User: The target is a bacterial urease accessory protein. Which site does this nanobody address?

Target sequence: MGGDNLSATFSPELADLTIYVIDVAEGEKIPRKGGPGITHSDLLVINKIDLAPYVGASLEVMEADTAKMRPVKPYVFTNLKEKVGLETIIDFIIDKGMLRR

Starting nanobody, numbered sequentially along the chain: QVQLVESGGGLVQAGGSLRLSCAASGSTSRIKTMGWYRQAPGKQRELVAAITSGGSTNYGDFVKGRFTISRGNAKNTVYLQMNSLSVEDTAVYYCAASDLYGEPEPLAYWGQGTQVTVSS

Modelled complex:
């Protein structure tokens, strides 16, 4: 009952990327429970941030928990339905997936 | 669209302290992480410290409690308090800012750098 694991592979000469997506509506505690998607993904996406007040989740708590569980690893808060944070994900994919070896 | 201006570098004796400042200007509303990297001659650039807009901090392993990153009251200003400096801390220190939480480097805006030189 964690998040979704999304992997992108472009070619043998390009880096593989793991983008892990979790949904705020599934609960505030997902980041602190850990797991490989939380701790080892190349990018963590915390999506549906507009639902936080409806489920009683604190984005501030989720950010602090995420920082502890994945130190020095990037994450972003999004509402992908409304394209909030989408540009940042696209830029990350371009920067990491297509130009890095 | 984001400009970063560092200040506070200079020459200091081993065991001494310096405080670096960085101010971000321009289109700063999307910045989620600011931090400091350093690069000594012949070495790769390495993370010194980062702080998120929510206040979470990360430090490079070499810091060992000697440095503290903080945010100022001014919008998008960060400081690096550097104590117990040694010759190994001699490097150019760069401010970085990013729209990503956690690690600024993938999408970082960079300052021009400020030299820190520690004499023995």
């Amino acid at each position: 009952m964690g998040g979704d694991n999304l992997s992108a592979t472009f070619s043998p000469e390009l880096a593989d990327l793991t983008i892990y997506v979790i949904d705020v509506a599934e609960g505030e505690k997902i980041p602190r429970k850990g797991g490989p998607g939380i701790t080892h993904s190349d990018l963590l996406v915390i999506n549906k941030i507009d639902l936080a007040p409806y489920v009683g989740a604190s984005l501030e708590v989720m950010e602090a928990d995420t920082a502890k569980m994945r130190p020095v690893k990037p994450y972003v808060f999004t509402n992908l339905k409304e394209k909030v944070g989408l540009e940042t994900i696209i830029d990350f994919i371009i920067d990491k997936g297509m130009l890095r070896r | 669209q984001v400009q970063l201006v560092e200040s506070g570098g200079g020459l200091v004796q081993a065991g001494g302290s310096l405080r670096l400042s960085c101010a971000a200007s321009g289109s700063t509303s999307r910045i989620k992480t600011m931090g400091w990297y350093r690069q000594a001659p012949g070495k790769q650039r390495e993370l010194v410290a980062a702080i998120t807009s929510g206040g979470s901090t990360n430090y490079g392993d070499f810091v060992k409690g000697r440095f503290t990153i903080s945010r100022g009251n001014a919008k998008n200003t960060v400081y690096l308090q550097m104590n117990s400096l040694s010759v190994e801390d001699t490097a150019v220190y760069y401010c970085a800012a990013s729209d990503l939480y956690g690690e600024p480097e993938p999408l970082a805006y960079w300052g021009q750098g400020t030299q820190v030189t520690v004499s023995s």

Reply: The site spans target helix residues from Glu63 to Ala67 and Glu87 to Lys96, the loop from Pro71 to Pro74, and strand residues Leu43 and Tyr75 to Phe77. All structures and effects on binding here are computed rather than measured. Each design is built on and compared with the best so far, called the reference.

User: Does E103L make the binder stick better?

Reply: No, predicted binding is worse. Binder Glu103, in CDR3, rests against target Val72. With leucine there is no reliable pose, so contacts cannot explain the loss.

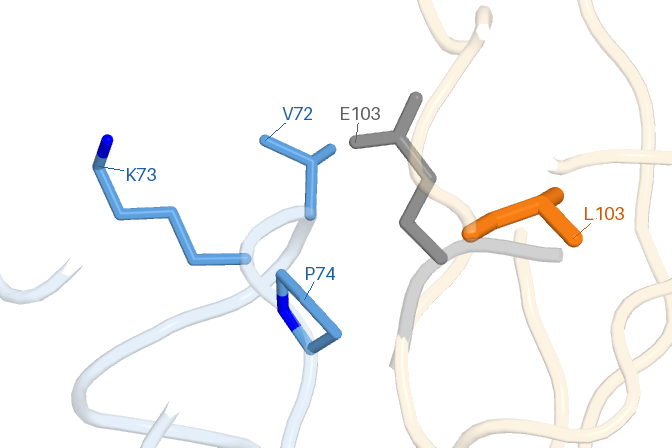
E103L near target Val72, Lys73 and Pro74, with the old side chain gray, the new one orange and target residues blue. Throughout, dashed lines are the polar contacts of just the one model drawn; the text goes by what most predictions agree on, which may be fewer bonds.

User: T52N+G54H+P106W would impair recognition of the target. True?

Reply: True, predicted recognition is severely impaired. In the reference, CDR2's Thr52 hydrogen-bonds to target Glu63, which binder Gly54 grazes, while CDR3's Pro106 lies against target Lys96. The variant cannot be placed confidently. All three replacements are larger and may crowd the interface, but none can be blamed alone.

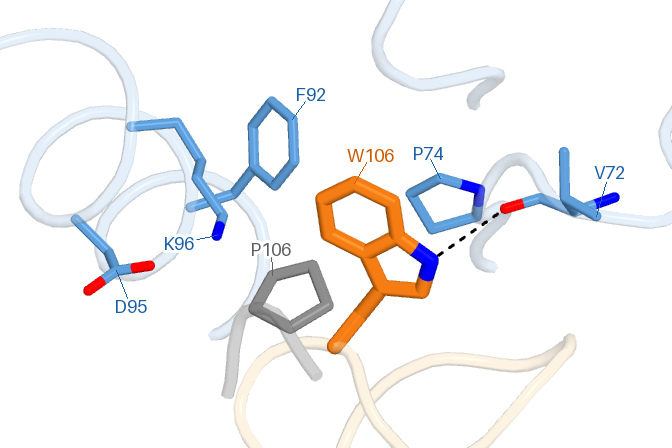
P106W near target Phe92, Asp95 and Lys96.

User: How should L100M rank against the reference?

Reply: Below it in predicted binding. Binder Leu100, in CDR3, sits against target Pro74 and Thr88. Methionine keeps both and also reaches target Val76 and Phe92, so lost contacts are not the explanation. Perhaps branched leucine fits this largely nonpolar patch better than a more flexible chain.

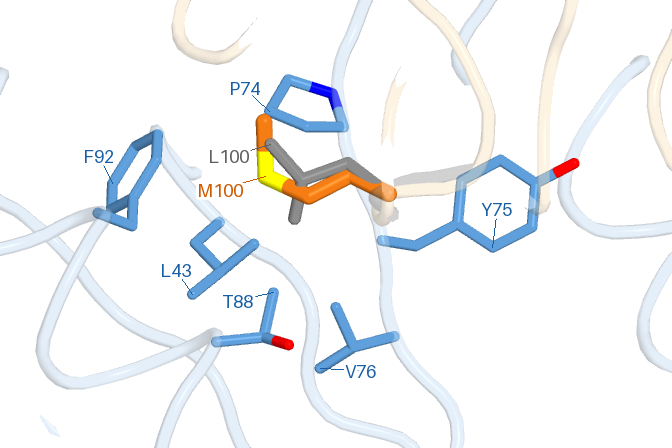
L100M among target Pro74, Val76, Thr88 and Phe92.

User: True or false: R30G+S56R+N58G would outperform the reference.

Reply: False, it is predicted to underperform badly. In the reference, CDR1's Arg30 forms a salt bridge with target Glu87 and a hydrogen bond with Thr88. In CDR2, Ser56 hydrogen-bonds to target Glu63, and Asn58 meets target Pro71 and Val72. No dependable pose emerges afterward. The glycines remove contacting side chains and arginine adds bulk, but their effects cannot be separated.

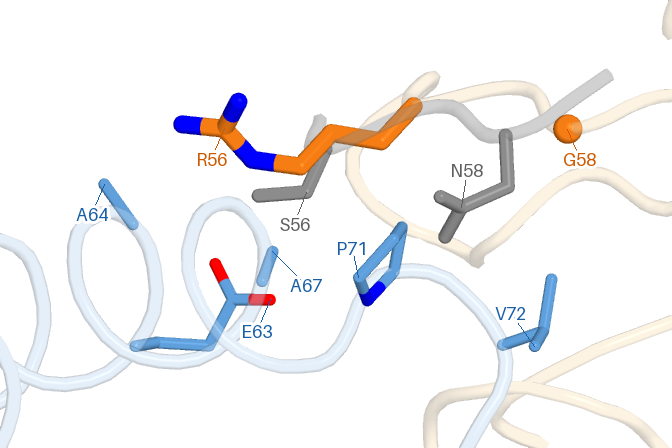
S56R and N58G near target Glu63, Pro71 and Val72.

User: Where does G54A+S56I+P106T land?

Reply: Below the reference in the predictions. Binder Ala54 only grazes target Glu63, as glycine does. Binder Ile56 trades serine's hydrogen bond to Glu63 for packing against target Glu63, Ala64 and Ala67. Binder Thr106 still meets target Lys96, adding a hydrogen bond to it and contact with Phe92, while binder Asn58 loses target Pro71. Depriving the carboxylate of a partner may be costly, though no change is isolated.

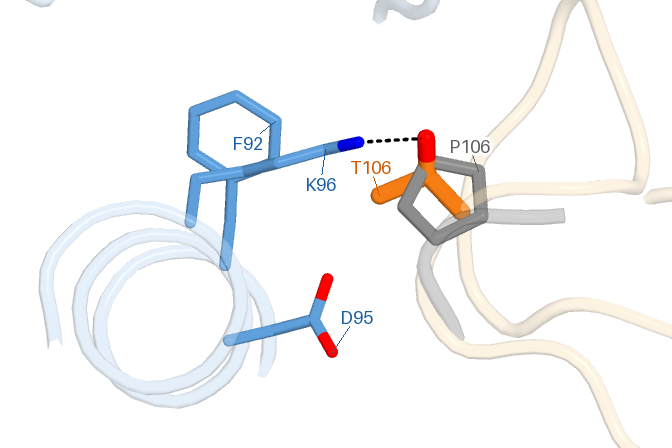
P106T beside target Phe92, Asp95 and Lys96.

User: Does P106A make the binder hold the target better?

Reply: Yes, it improves predicted binding and becomes the reference. Binder Pro106 packs against target Lys96, whereas alanine hardly reaches it. Reduced contact does not explain a gain; possibly removing proline's ring lets CDR3 settle more comfortably.

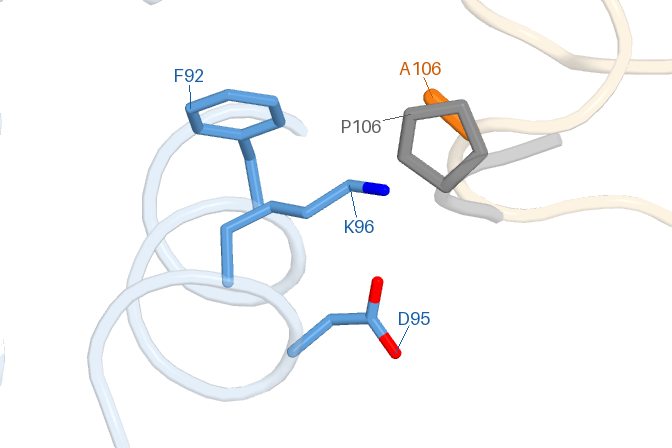
P106A beside target Phe92, Asp95 and Lys96.

User: L107H would impair recognition. True?

Reply: True, according to the prediction. Binder Leu107, in CDR3, lies along a target helix at Asp91, Phe92 and Asp95. Histidine keeps the aspartates but loses Phe92, suggesting that nonpolar contact with the ring matters more than offering the acids a polar neighbor.

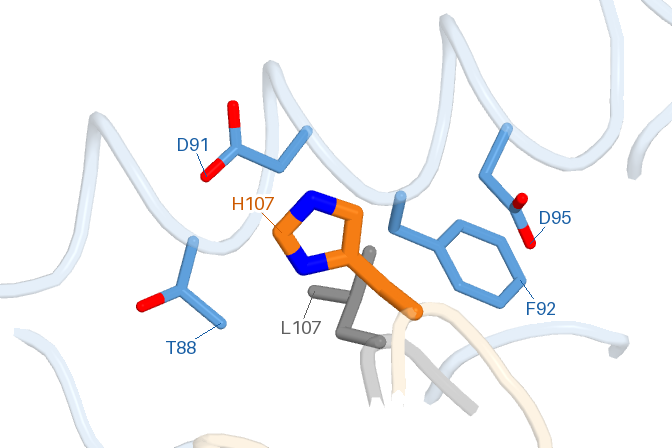
L107H against target Asp91, Phe92 and Asp95.

User: How should G54S+E105D+L107G be ranked?

Reply: Far below the reference in predicted binding, with no trustworthy pose. Beforehand, binder Gly54 skims target Glu63, and CDR3's Glu105 has no steady partner. Glycine at binder position 107 removes the side chain covering target Asp91, Phe92 and Asp95. That plausibly hurts, but the other changes may contribute.

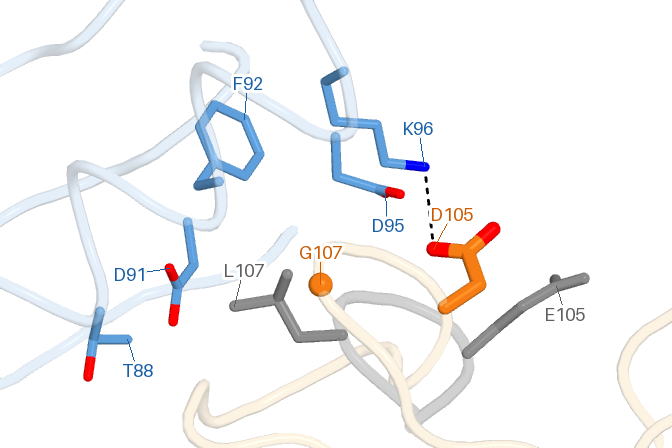
L107G and E105D near target Asp91, Phe92, Asp95 and Lys96.

User: True or false: G102Q would outperform the reference.

Reply: False, it is expected to bind far worse. Binder Gly102, in CDR3, lightly brushes target Val72, Lys73 and Tyr75, and glutamine leaves the complex without a convincing arrangement. There may be no room for a side chain, or the loop may need backbone angles that favor glycine.

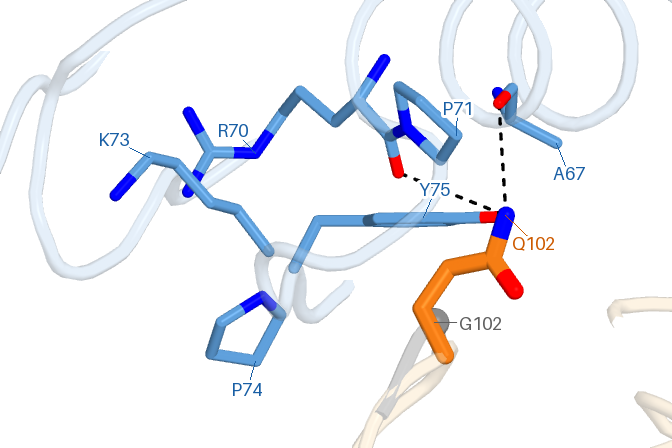
G102Q near target Pro71, Lys73, Pro74 and Tyr75.

User: Where does Y101N land relative to the reference?

Reply: Far below it, as modelled. Binder Tyr101, in CDR3, packs against target Glu63, Tyr75 and Phe77, and its backbone hydrogen-bonds to that of Tyr75. Asparagine retains the bond and the Tyr75 contact but loses Glu63 and Phe77. Backbone pairing with the strand therefore seems insufficient without a broad ring alongside.

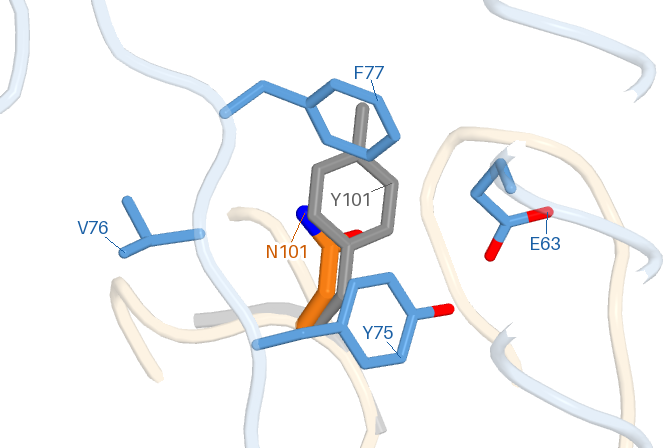
Y101N beside target Glu63, Tyr75 and Phe77.

User: Does G54S alone make the binder stick better?

Reply: No, computed binding gets worse. Binder Gly54 scarcely meets target Glu63, while serine hydrogen-bonds to it, so the contacts do not account for the decline. Glycine's backbone freedom may be worth more to CDR2 than the added bond.

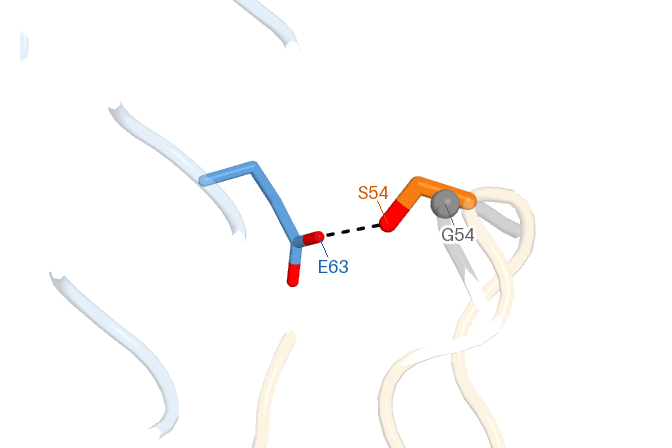
G54S beside target Glu63.

User: E103A would impair recognition. True?

Reply: Not true; predicted recognition improves, and E103A joins P106A in the reference. Binder residue 103 shifts from target Val72 to Lys73 and Pro74. Leucine also removes the charge yet fares worse, so alanine's small size probably matters, perhaps letting it tuck against the target loop.

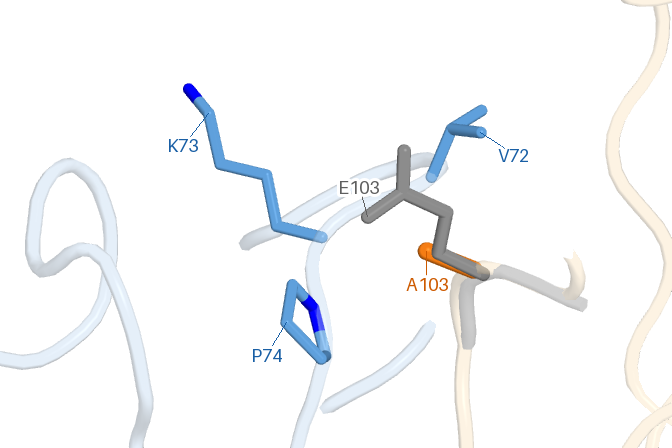
E103A near target Val72, Lys73 and Pro74.

User: How should D99N rank against the reference?

Reply: Level with it in predicted binding, so the reference stays. Binder Asp99, in CDR3, has no consistent target contact. Its neutral counterpart asparagine just reaches target Thr88, while binder Leu100 loses a contact it has with target Phe92 in the reference. These shifts have little apparent net effect.

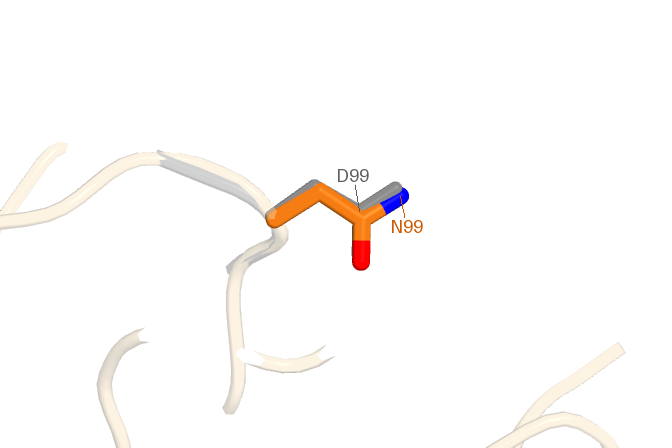
D99N, with no target residue close enough to be drawn.

User: True or false: S56N+D99N+P104V would outperform the reference.

Reply: True, it is predicted to bind better, and all three changes carry forward. Binder Asn56 keeps the hydrogen bond to target Glu63 and adds packing against Ala64 and Ala67. In CDR3, Val104 meets target Lys73 and Pro74, where proline has no steady contact, and Asn99 grazes target Thr88. Meanwhile, binder framework residue Leu47 and binder Asn58 lose target Val72, and binder Ala103 loses target Lys73. Since D99N alone is neutral, the gain plausibly involves the other changes, though neither is isolated.

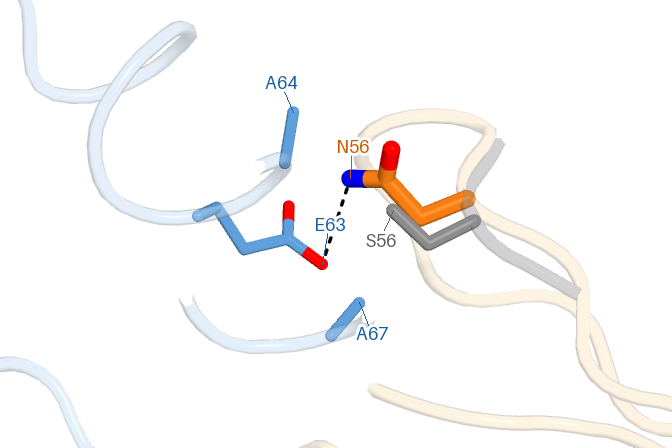
S56N beside target Glu63, Ala64 and Ala67.

User: Where does Y101F land?

Reply: On par in the predictions, so tyrosine stays. Binder Phe101 preserves the packing against target Glu63, Tyr75 and Phe77 and the backbone bond to Tyr75. The ring appears to do the work, with the hydroxyl dispensable.

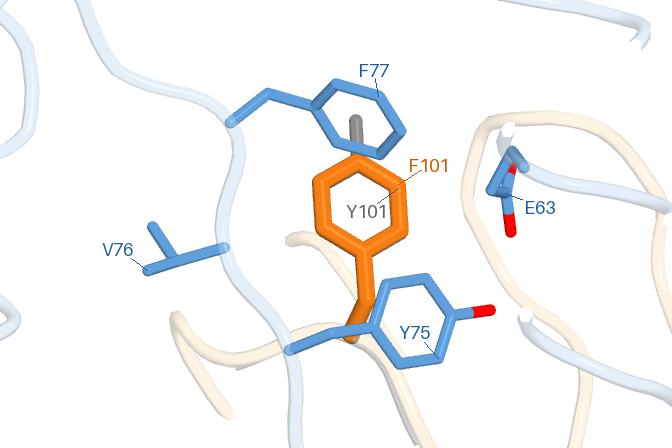
Y101F beside target Glu63, Tyr75 and Phe77.

User: Does N58Y make the binder stick better?

Reply: No, predicted binding stays roughly where it is, and asparagine remains. Binder Asn58 touches target Pro71 and hydrogen-bonds to its backbone. Tyrosine packs against target Ala67 and Pro71 and bonds to Tyr75 instead, apparently an even trade.

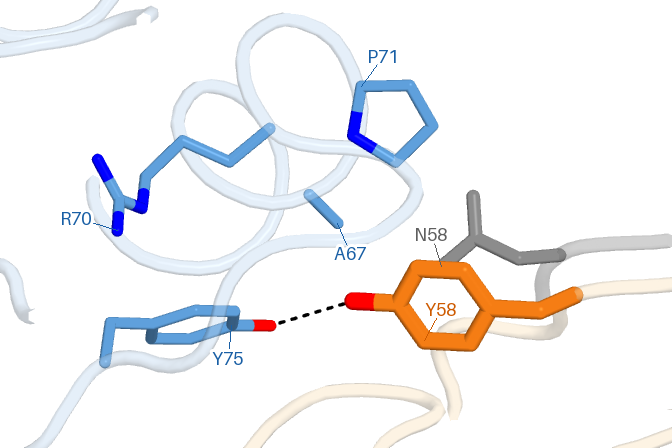
N58Y near target Ala67, Pro71 and Tyr75.

User: Y101P would impair recognition. True?

Reply: True, predicted recognition suffers greatly, and no reliable pose remains. Proline lacks the aromatic ring that binder Tyr101 lays against target Glu63, Tyr75 and Phe77. It also restricts the backbone and has no amide hydrogen, which could disrupt pairing with target Tyr75.

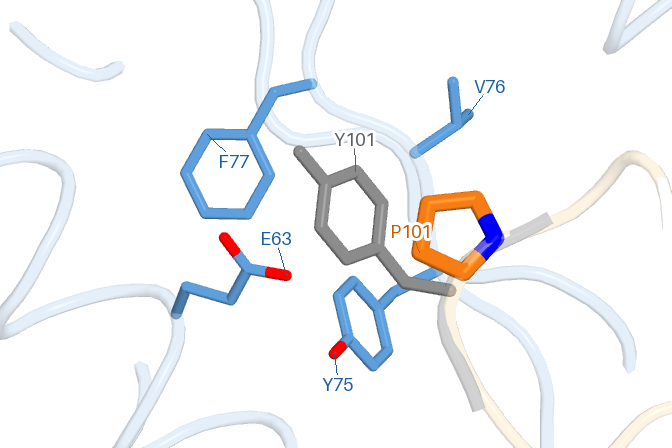
Y101P near target Glu63, Tyr75 and Phe77.

User: Which design is best overall?

Reply: The one carrying S56N+D99N+E103A+P104V+P106A. It is predicted to bind far better than the start, with a confidently modelled interface.

Final sequence: QVQLVESGGGLVQAGGSLRLSCAASGSTSRIKTMGWYRQAPGKQRELVAAITSGGNTNYGDFVKGRFTISRGNAKNTVYLQMNSLSVEDTAVYYCAASNLYGAVEALAYWGQGTQVTVSS

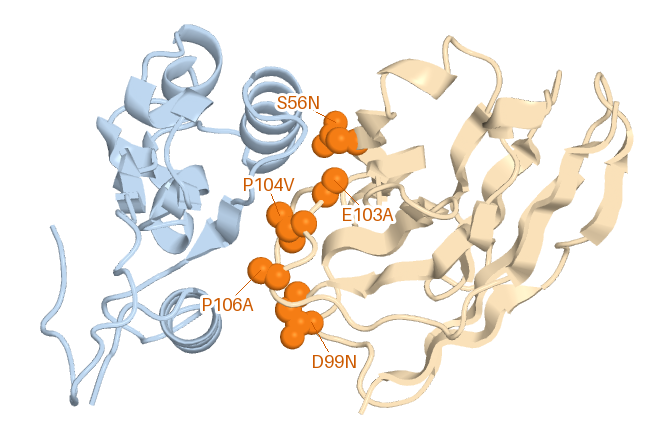
The whole final complex, with the target pale blue, the binder pale orange and side chains that differ from the start as orange spheres.

User: What does this target want from a binder?

Reply: The predictions favor an interface centered on CDR3. Binder position 101 needs an aromatic ring against target Glu63, Tyr75 and Phe77, with its backbone paired to Tyr75. Leucine is preferred at binder position 100, against target Pro74, Thr88 and Phe92, and at 107, along the target helix around Phe92. Alanine suits binder positions 103 and 106, and the best design places Val104 against target Lys73 and Pro74.

Around this core, the favored design uses polar side chains: binder Thr52 and Asn56 bond to target Glu63, binder Arg30 to target Thr88, and binder Asn58 to the backbone of target Pro71, although tyrosine serves about equally at 58.

The predictions argue against replacing binder Gly54 or Gly102, losing the ring at 101, or putting methionine at 100, leucine at 103 or histidine at 107. They also caution against adding contacts for their own sake, since extra packing or a new hydrogen bond can accompany weaker predicted binding.